# Tuning an antibody against a response regulator receiver protein

The target is a response regulator receiver protein from Sediminispirochaeta.

Target sequence, possibly a single domain: MQTFILVEPNELFRLGLTLLFRSVGCEVFPVSSGGAAVALMYSREFYDGILMNSNLRTGVNAADAVSMIRSFSQVPILLFDATFHVRPYDSFCCESMPF

Starting antibody Fv, with heavy and light chains each numbered sequentially: VH: QVQLQQSGAELVKPGASVKLSCKASGYTFTRRYIYWVKQRPGQGLEWIGEIYPDTGGTNFNEKFKSKATLTVDKSSSTAYMQLSSLTSEDSAVYYCTRGTYFSYWGQGTLVTVSA VL: DIQMTQSPASLSVSVGETVTITCRASENLGYAVAWYQQKQGKSPQLLVYAADNLYDGVPSRFSGSGSGTQYSLKINSLQSEDFGSYYCQHDDRYTSTFGGGTKLEIK

Modelled complex:
Amino acid sequence: MQTFILVEPNELFRLGLTLLFRSVGCEVFPVSSGGAAVALMYSREFYDGILMNSNLRTGVNAADAVSMIRSFSQVPILLFDATFHVRPYDSFCCESMPF
Amino acid sequence: QVQLQQSGAELVKPGASVKLSCKASGYTFTRRYIYWVKQRPGQGLEWIGEIYPDTGGTNFNEKFKSKATLTVDKSSSTAYMQLSSLTSEDSAVYYCTRGTYFSYWGQGTLVTVSA
Amino acid sequence: DIQMTQSPASLSVSVGETVTITCRASENLGYAVAWYQQKQGKSPQLLVYAADNLYDGVPSRFSGSGSGTQYSLKINSLQSEDFGSYYCQHDDRYTSTFGGGTKLEIK
Repeated sequence: MQTFILVEPNELFRLGLTLLFRSVGCEVFPVSSGGAAVALMYSREFYDGILMNSNLRTGVNAADAVSMIRSFSQVPILLFDATFHVRPYDSFCCESMPF
Repeated sequence: QVQLQQSGAELVKPGASVKLSCKASGYTFTRRYIYWVKQRPGQGLEWIGEIYPDTGGTNFNEKFKSKATLTVDKSSSTAYMQLSSLTSEDSAVYYCTRGTYFSYWGQGTLVTVSA
Repeated sequence: DIQMTQSPASLSVSVGETVTITCRASENLGYAVAWYQQKQGKSPQLLVYAADNLYDGVPSRFSGSGSGTQYSLKINSLQSEDFGSYYCQHDDRYTSTFGGGTKLEIK
């Protein structure tokens, strides 16, 4: 069973993505901010990857969150920028590692 | 589903040692830390230490560093904690837990140290 | 050493009331705080992680908040199954520290 951190500020999208990944057998720890993601990564726990919305509009932005995580971890990070409810957006950006 | 099955209650004499077990199932044993927590009757929770089963690496609360020894058996997916030189202060329930923020807990093992 | 000062130590309340339990850290912990419930005779169970994220299957009447040095667990419209002990916890790369606990009793 693979385990992921999901960083998604929008509550509805966060729930939807969580349920989607769990339906395919993943363990998911959803958080709403980059700061919370960094806190989970600072714990002594192992994660298989991080799924992060590239548009973190409050607090630590996605680039800064990735930089903070990379100062101590090489965990795979997938950035996504889709806004599924407003318009189709199919760009995904892997700034740190490909998936 | 994730389960942590702990060994049964222990009644031991002062000065003896005891070895508690925690058998894990429902996940990849080597990919998650196993943490140990002490709770004396009517008291709060106290972190003892942790072990990473893949490497056998450990970290301890300084208070327990000379009291507890943590090991694992990868082939049986079982973590162990040995408590040495037991005193009445070691009488407690001991839990094993798995995962970030201790999301999965064993049922606890009662250790009673009695003359 | 990080210290977690939890208050109140005990609380006697009625079903339907709203309860707030607080935990104060001796230094800035960011979001690195969790909350647990322990019913008498049972193992602790995770309620909230990373300060304000509700764990799977935990009723929505529970919520966590805070960052920095001040953290709260709130229970809206208390139910009979919510009585028990509650613990805050900090976990980092080196140590784990629990608060002293809050015993929540039926009035």

All structures and outcomes here are computed predictions, and none has been checked in the lab.

## The light framework and the third loops

Problem: Do tryptophan in place of light Tyr49 and glycine in place of light Asp92 make a better or a worse binder?

Solution: A worse binder is predicted, so the start remains the running best. Framework Tyr49 rests against target Phe29 and Leu40 and hydrogen-bonds to the target's Pro30 backbone. Tryptophan spreads onto target Pro30 and Val31 but loses that bond, while glycine in CDR-L3 keeps a backbone bond to target Arg44. Either mutation could be responsible.

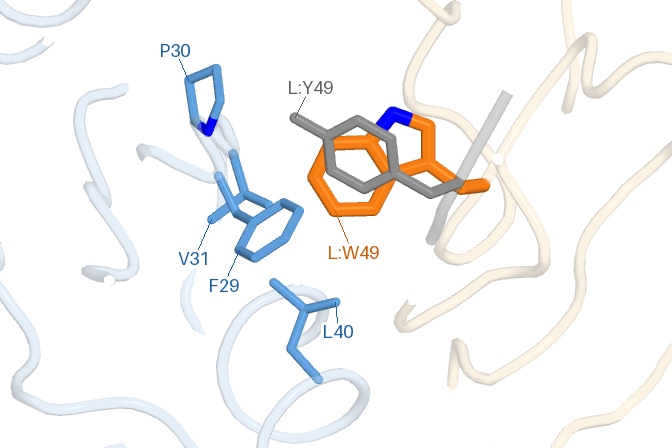
Tryptophan (orange) in place of light Tyr49 (gray), with target Phe29, Pro30, Val31 and Leu40 (blue). These views use one predicted model apiece and draw its polar contacts as dashes; the discussion ignores those that don't recur across predictions.

Problem: Consider proline in place of heavy Thr100. Does it raise, lower or preserve binding?

Solution: It raises predicted binding and joins the running best. In CDR-H3, threonine touches target Glu45 and hydrogen-bonds to target Tyr47. Proline gives up the bond, keeps Glu45 and reaches target Phe29, whose aromatic face probably suits its nonpolar ring.

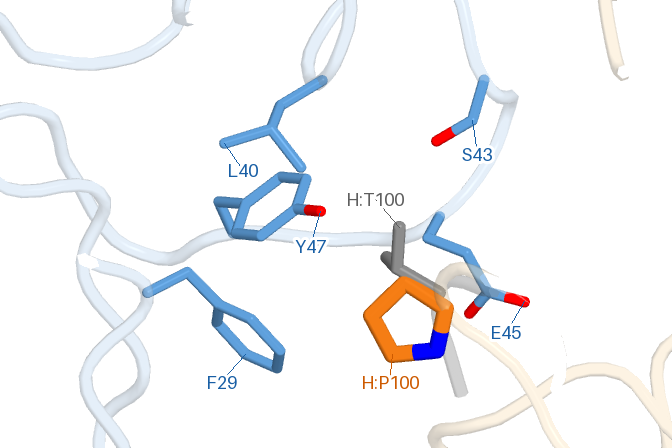
Proline in place of heavy Thr100, with target Phe29, Glu45 and Tyr47.

Problem: With leucine in place of light Tyr94, would the antibody lose grip?

Solution: No, its predicted grip is about the same, and tyrosine stays. This CDR-L3 residue only grazes target Arg44, and leucine makes no lasting contact, so little seems to be at stake.

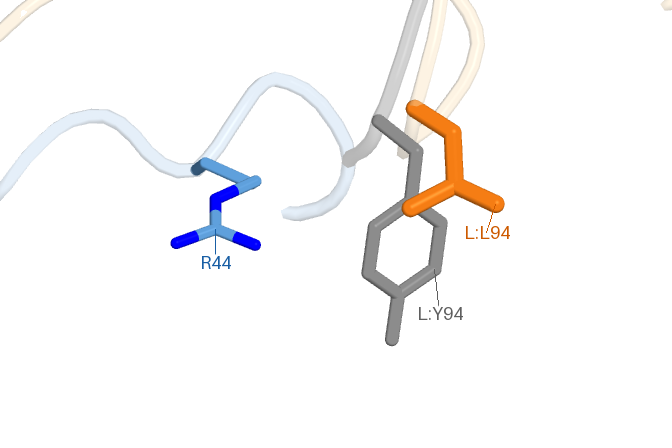
Leucine in place of light Tyr94, with target Arg44.

Problem: Is the binder better or worse with arginine in place of light Asp91?

Solution: Better, by prediction, and the mutant becomes the running best. Aspartate has no stable target contact, while arginine brushes target Ser43 and Glu45. Elsewhere, heavy Tyr33 gains a hydrogen bond to target Arg44, and light Arg93 settles against target Tyr42. These shifts may matter more than the new charge.

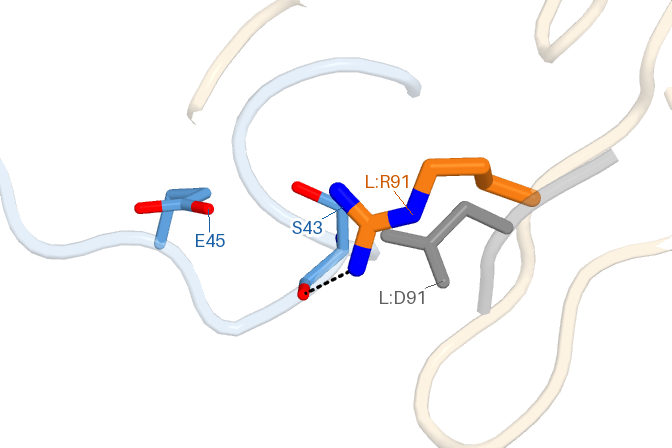
Arginine in place of light Asp91, with target Ser43 and Glu45.

## CDR-H3 and the surrounding loops

Problem: Take isoleucine in place of heavy Arg31 and alanine in place of heavy Gly99. Does binding rise, fall or hold?

Solution: Predicted binding falls, and neither is kept. Isoleucine in CDR-H1 still lies against target Phe46 but cannot replace arginine's salt bridge to target Asp48. Alanine, like glycine, merely skims target Glu45. The lost bridge is a plausible cause, though the pairing leaves that open.

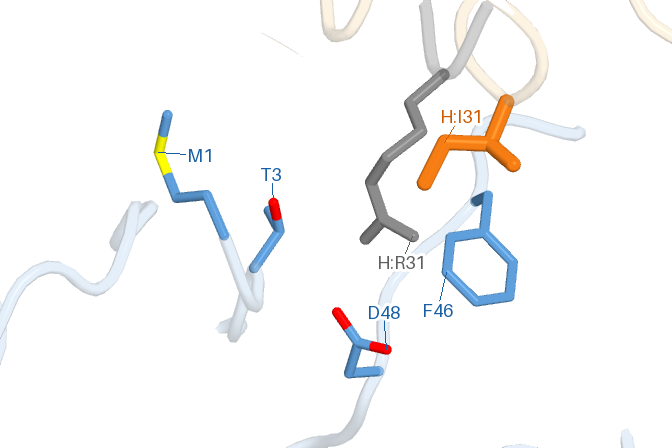
Isoleucine in place of heavy Arg31, with target Phe46 and Asp48.

Problem: Would leucine in place of light Ala51, phenylalanine in place of light Tyr55 and histidine in place of light Asp92 loosen the grip?

Solution: No, the modelled grip tightens, and all three enter the running best. Neither CDR-L2 position, 51 or 55, steadily touches the target before or after, and histidine drops aspartate's contact with target Tyr42. Light Tyr49 regains contact with target Leu40, but the contacts do not clearly explain the gain.

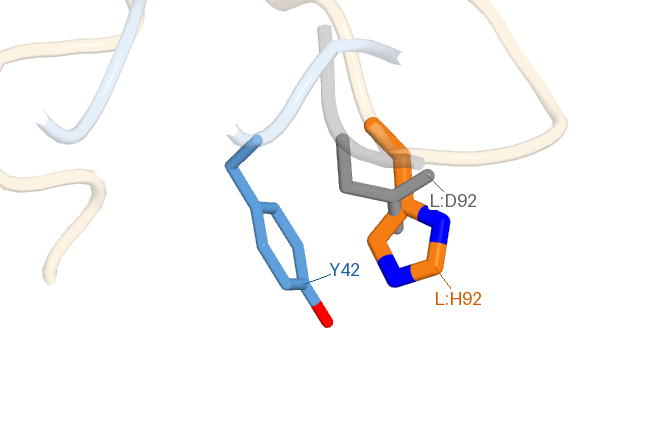
Histidine in place of light Asp92, with target Tyr42.

Problem: Does asparagine in place of heavy Thr55 give a better or a worse binder?

Solution: Neither; it is predicted to be comparable, and threonine stays. Both small polar residues sit in CDR-H2 without engaging the target.

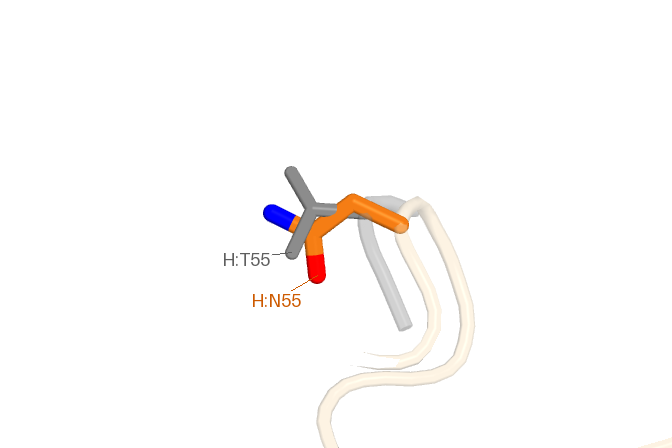
Asparagine in place of heavy Thr55, with no target residue near enough to draw.

Problem: Consider lysine in place of heavy Tyr101. Does it raise, lower or preserve binding?

Solution: It lowers predicted binding sharply and is dropped. Tyrosine in CDR-H3 leans on target Leu40. Lysine keeps that contact, adds target Phe29 and forms a salt bridge with target Glu45. Meanwhile, heavy Arg32 loses its own bridge to Glu45 and its bond to the target's Phe46 backbone. The new charge may be displacing a more useful partner.

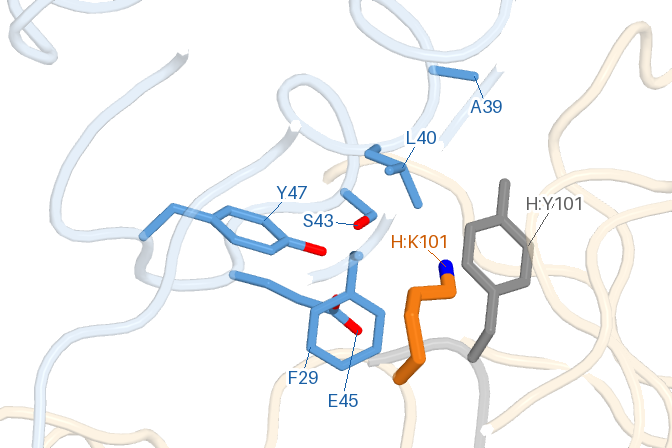
Lysine in place of heavy Tyr101, with target Phe29, Leu40 and Glu45.

## Across the heavy loops

Problem: With tyrosine in place of heavy Asn59, would the antibody lose grip?

Solution: No, its computed grip holds about level, and the running best is unchanged. The larger CDR-H2 side chain turns a glancing touch on target Arg44 into packing. However, heavy Tyr33 loses its hydrogen bond to Arg44 and light Arg93 its packing there, perhaps cancelling the benefit.

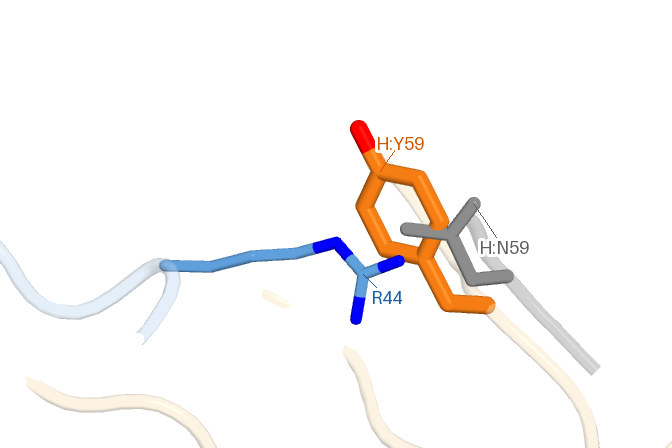
Tyrosine in place of heavy Asn59, with target Arg44.

Problem: Is histidine in place of heavy Tyr52 a change for better or worse?

Solution: Neither; predicted binding is similar, and tyrosine remains. Histidine gives up only a faint CDR-H2 contact with target Phe46, which apparently contributes little.

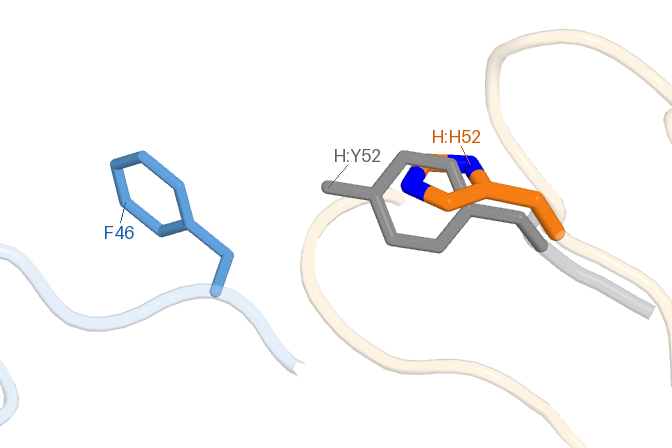
Histidine in place of heavy Tyr52, with target Phe46.

Problem: Take isoleucine in place of heavy Arg32 and glutamine in place of heavy Gly99. Does binding rise, fall or hold?

Solution: It is predicted to fall steeply, so both are discarded. Arg32 in CDR-H1 forms salt bridges with target Glu27 and Glu45, and hydrogen-bonds to the target's Thr3 and Phe46 backbone. Isoleucine merely rests against Glu27. Glutamine adds packing with target Phe29 and Glu45, while heavy Pro100 loses its Glu45 contact. The missing polar network probably hurts, though crowding at position 99 could too.

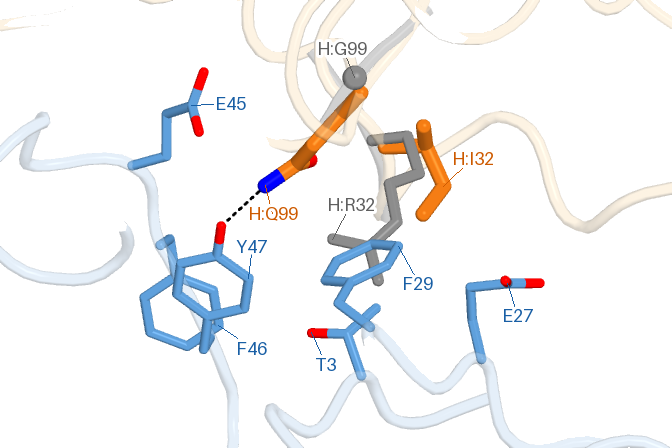
Isoleucine in place of heavy Arg32 and glutamine in place of heavy Gly99, with the old binder overlaid on the new pose beside target Thr3, Glu27, Phe29, Glu45 and Phe46.

Problem: Would histidine in place of heavy Arg32 loosen the grip?

Solution: Yes, the predicted grip loosens, and arginine stays. Histidine only brushes target Thr3 and Phe46, and both salt bridges vanish. Shorter and mostly uncharged, it seems poorly suited to this acidic patch.

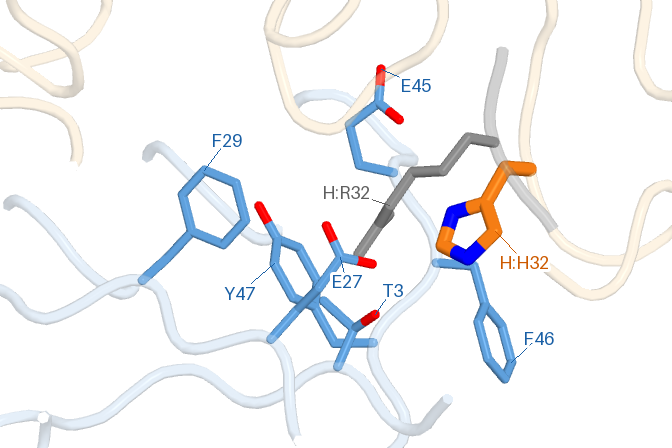
Histidine in place of heavy Arg32, with target Thr3, Glu27, Glu45 and Phe46.

Problem: Does histidine in place of heavy Tyr101 make a better or a worse binder?

Solution: A far worse one is predicted, and it is set aside. Histidine retains target Leu40, adds target Phe29 and hydrogen-bonds to target Tyr47. Yet target Glu45 now pairs with light Arg91 and loses heavy Arg32. As with lysine, extra contacts may not repay that broken bridge.

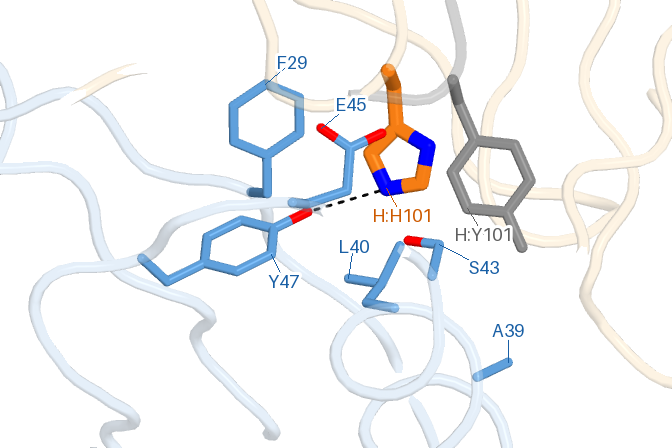
Histidine in place of heavy Tyr101, with target Phe29, Leu40, Glu45 and Tyr47.

Problem: Consider isoleucine in place of heavy Pro53, threonine in place of heavy Pro100 and phenylalanine in place of heavy Tyr101. Do they raise, lower or preserve binding?

Solution: They greatly lower computed binding, and the running best stands. Position 53 in CDR-H2 stays off the target, and phenylalanine touches target Leu40 as tyrosine does. Threonine recovers its bond to target Tyr47 but leaves target Phe29. Heavy Arg32 again loses its bridge to target Glu45, though no single mutation can be blamed.

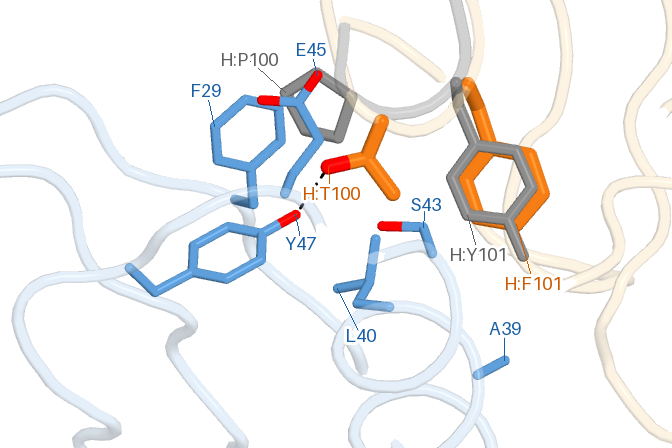
Threonine in place of heavy Pro100 and phenylalanine in place of heavy Tyr101, with target Phe29, Leu40, Glu45 and Tyr47.

## The light loops and their heavy partners

Problem: With isoleucine in place of light Asn53, would the antibody lose grip?

Solution: Yes, its modelled grip loosens greatly, so asparagine stays. In CDR-L2, asparagine sits against target Val31 and hydrogen-bonds to the target's Ser32 backbone. Isoleucine touches both, but its side chain cannot make the bond, which may leave a polar backbone group covered and unpartnered.

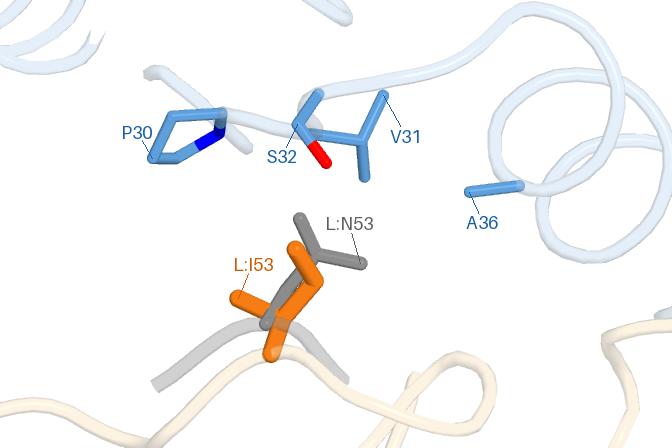
Isoleucine in place of light Asn53, with target Val31 and Ser32.

Problem: Is the binder better or worse with asparagine in place of heavy Arg32 and aspartate in place of light Tyr31?

Solution: Worse, by prediction, and neither is retained. Asparagine loses all of arginine's target contacts. Aspartate in CDR-L1 keeps target Gly35 and Ala36, losing target Ser33 but bonding to the Ala36 backbone. The result fits the earlier Arg32 mutants, although aspartate's own effect is unknown.

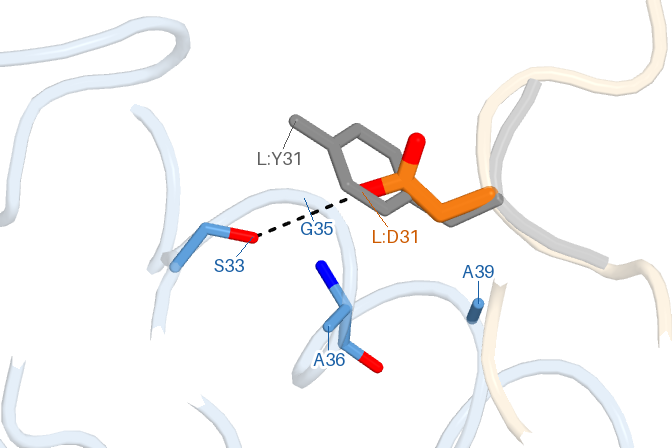
Aspartate in place of light Tyr31, with target Ser33, Gly35 and Ala36.

Problem: Take alanine in place of light Arg91. Does binding rise, fall or hold?

Solution: Predicted binding falls, and alanine is rejected. Arginine's slight touch on target Ser43 disappears, along with heavy Tyr33's bond to target Arg44 and light Arg93's packing against target Tyr42. The latter two arrive with Arg91 and leave with it, suggesting an indirect role.

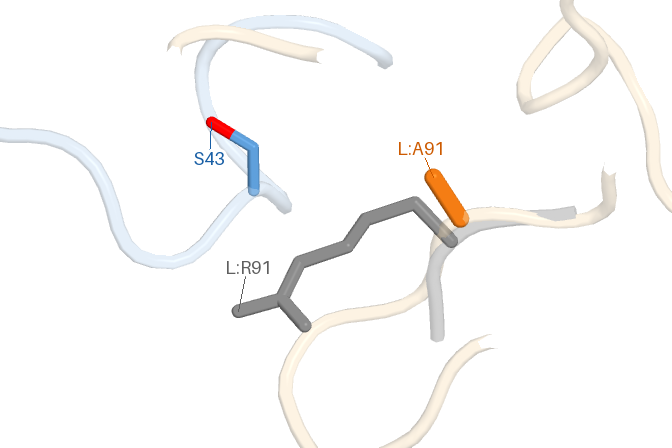
Alanine in place of light Arg91, with target Ser43.

Problem: Would phenylalanine in place of heavy Tyr101 and aspartate in place of light Arg91 loosen the grip?

Solution: No, the predicted grip tightens, and this mutant becomes the running best. Phenylalanine keeps target Leu40 and adds target Ala39, a nonpolar patch that plausibly suits a ring without a hydroxyl. The restored aspartate makes no lasting contact. Heavy Tyr33 shifts from target Arg44 to Glu45, where heavy Tyr52 joins it. Heavy Arg32 loses its bridge to target Glu27 but keeps the one to Glu45. The gain belongs to the pair, since neither mutation is tested alone in this design.

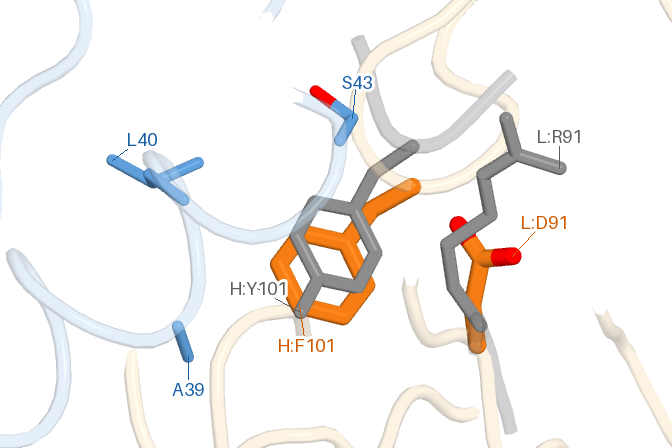
Phenylalanine in place of heavy Tyr101 and aspartate in place of light Arg91, with target Ala39, Leu40 and Ser43.

## The whole interface

That mutant is the overall best, predicted to bind far better than the start. It carries heavy Pro100 and Phe101, and light Leu51, Phe55 and His92.

Final sequence: VH: QVQLQQSGAELVKPGASVKLSCKASGYTFTRRYIYWVKQRPGQGLEWIGEIYPDTGGTNFNEKFKSKATLTVDKSSSTAYMQLSSLTSEDSAVYYCTRGPFFSYWGQGTLVTVSA VL: DIQMTQSPASLSVSVGETVTITCRASENLGYAVAWYQQKQGKSPQLLVYALDNLFDGVPSRFSGSGSGTQYSLKINSLQSEDFGSYYCQHDHRYTSTFGGGTKLEIK

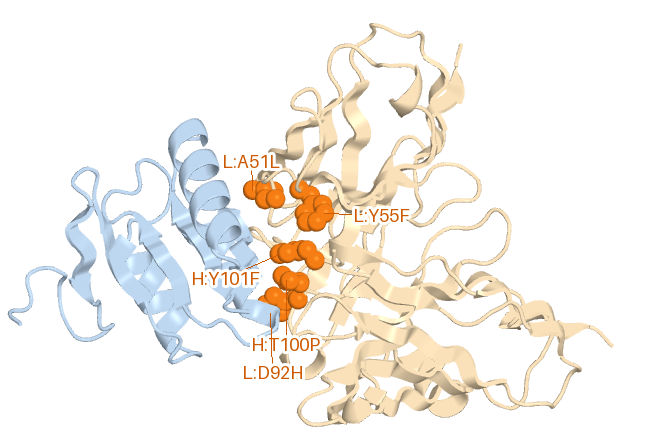
The final complex, with the target pale blue, the binder pale orange and side chains that differ from the start as orange spheres.

## What this target wants

The predictions favor long, positive side chains facing the target's acids: heavy Arg31 at Asp48, heavy Arg98 at Glu27 and, best supported, heavy Arg32 at Glu45. Every mutant that loses this last bridge fares worse, even when Arg32 itself is unchanged.

Against target Phe29, Ala39 and Leu40, they favor nonpolar rings: proline at heavy 100 and phenylalanine or tyrosine at heavy 101. Light 91 appears to depend on context, with arginine preferred alongside heavy Tyr101 and aspartate doing well alongside heavy Phe101.

Along the target's backbone at Pro30 and Ser32, they favor hydrogen-bonding side chains, clearly light Asn53 and more tentatively light Tyr49.

They argue against shortening heavy Arg32, putting lysine or histidine at heavy 101, or putting a greasy residue such as isoleucine at light 53. Extra packing appears to be a poor trade for those polar anchors.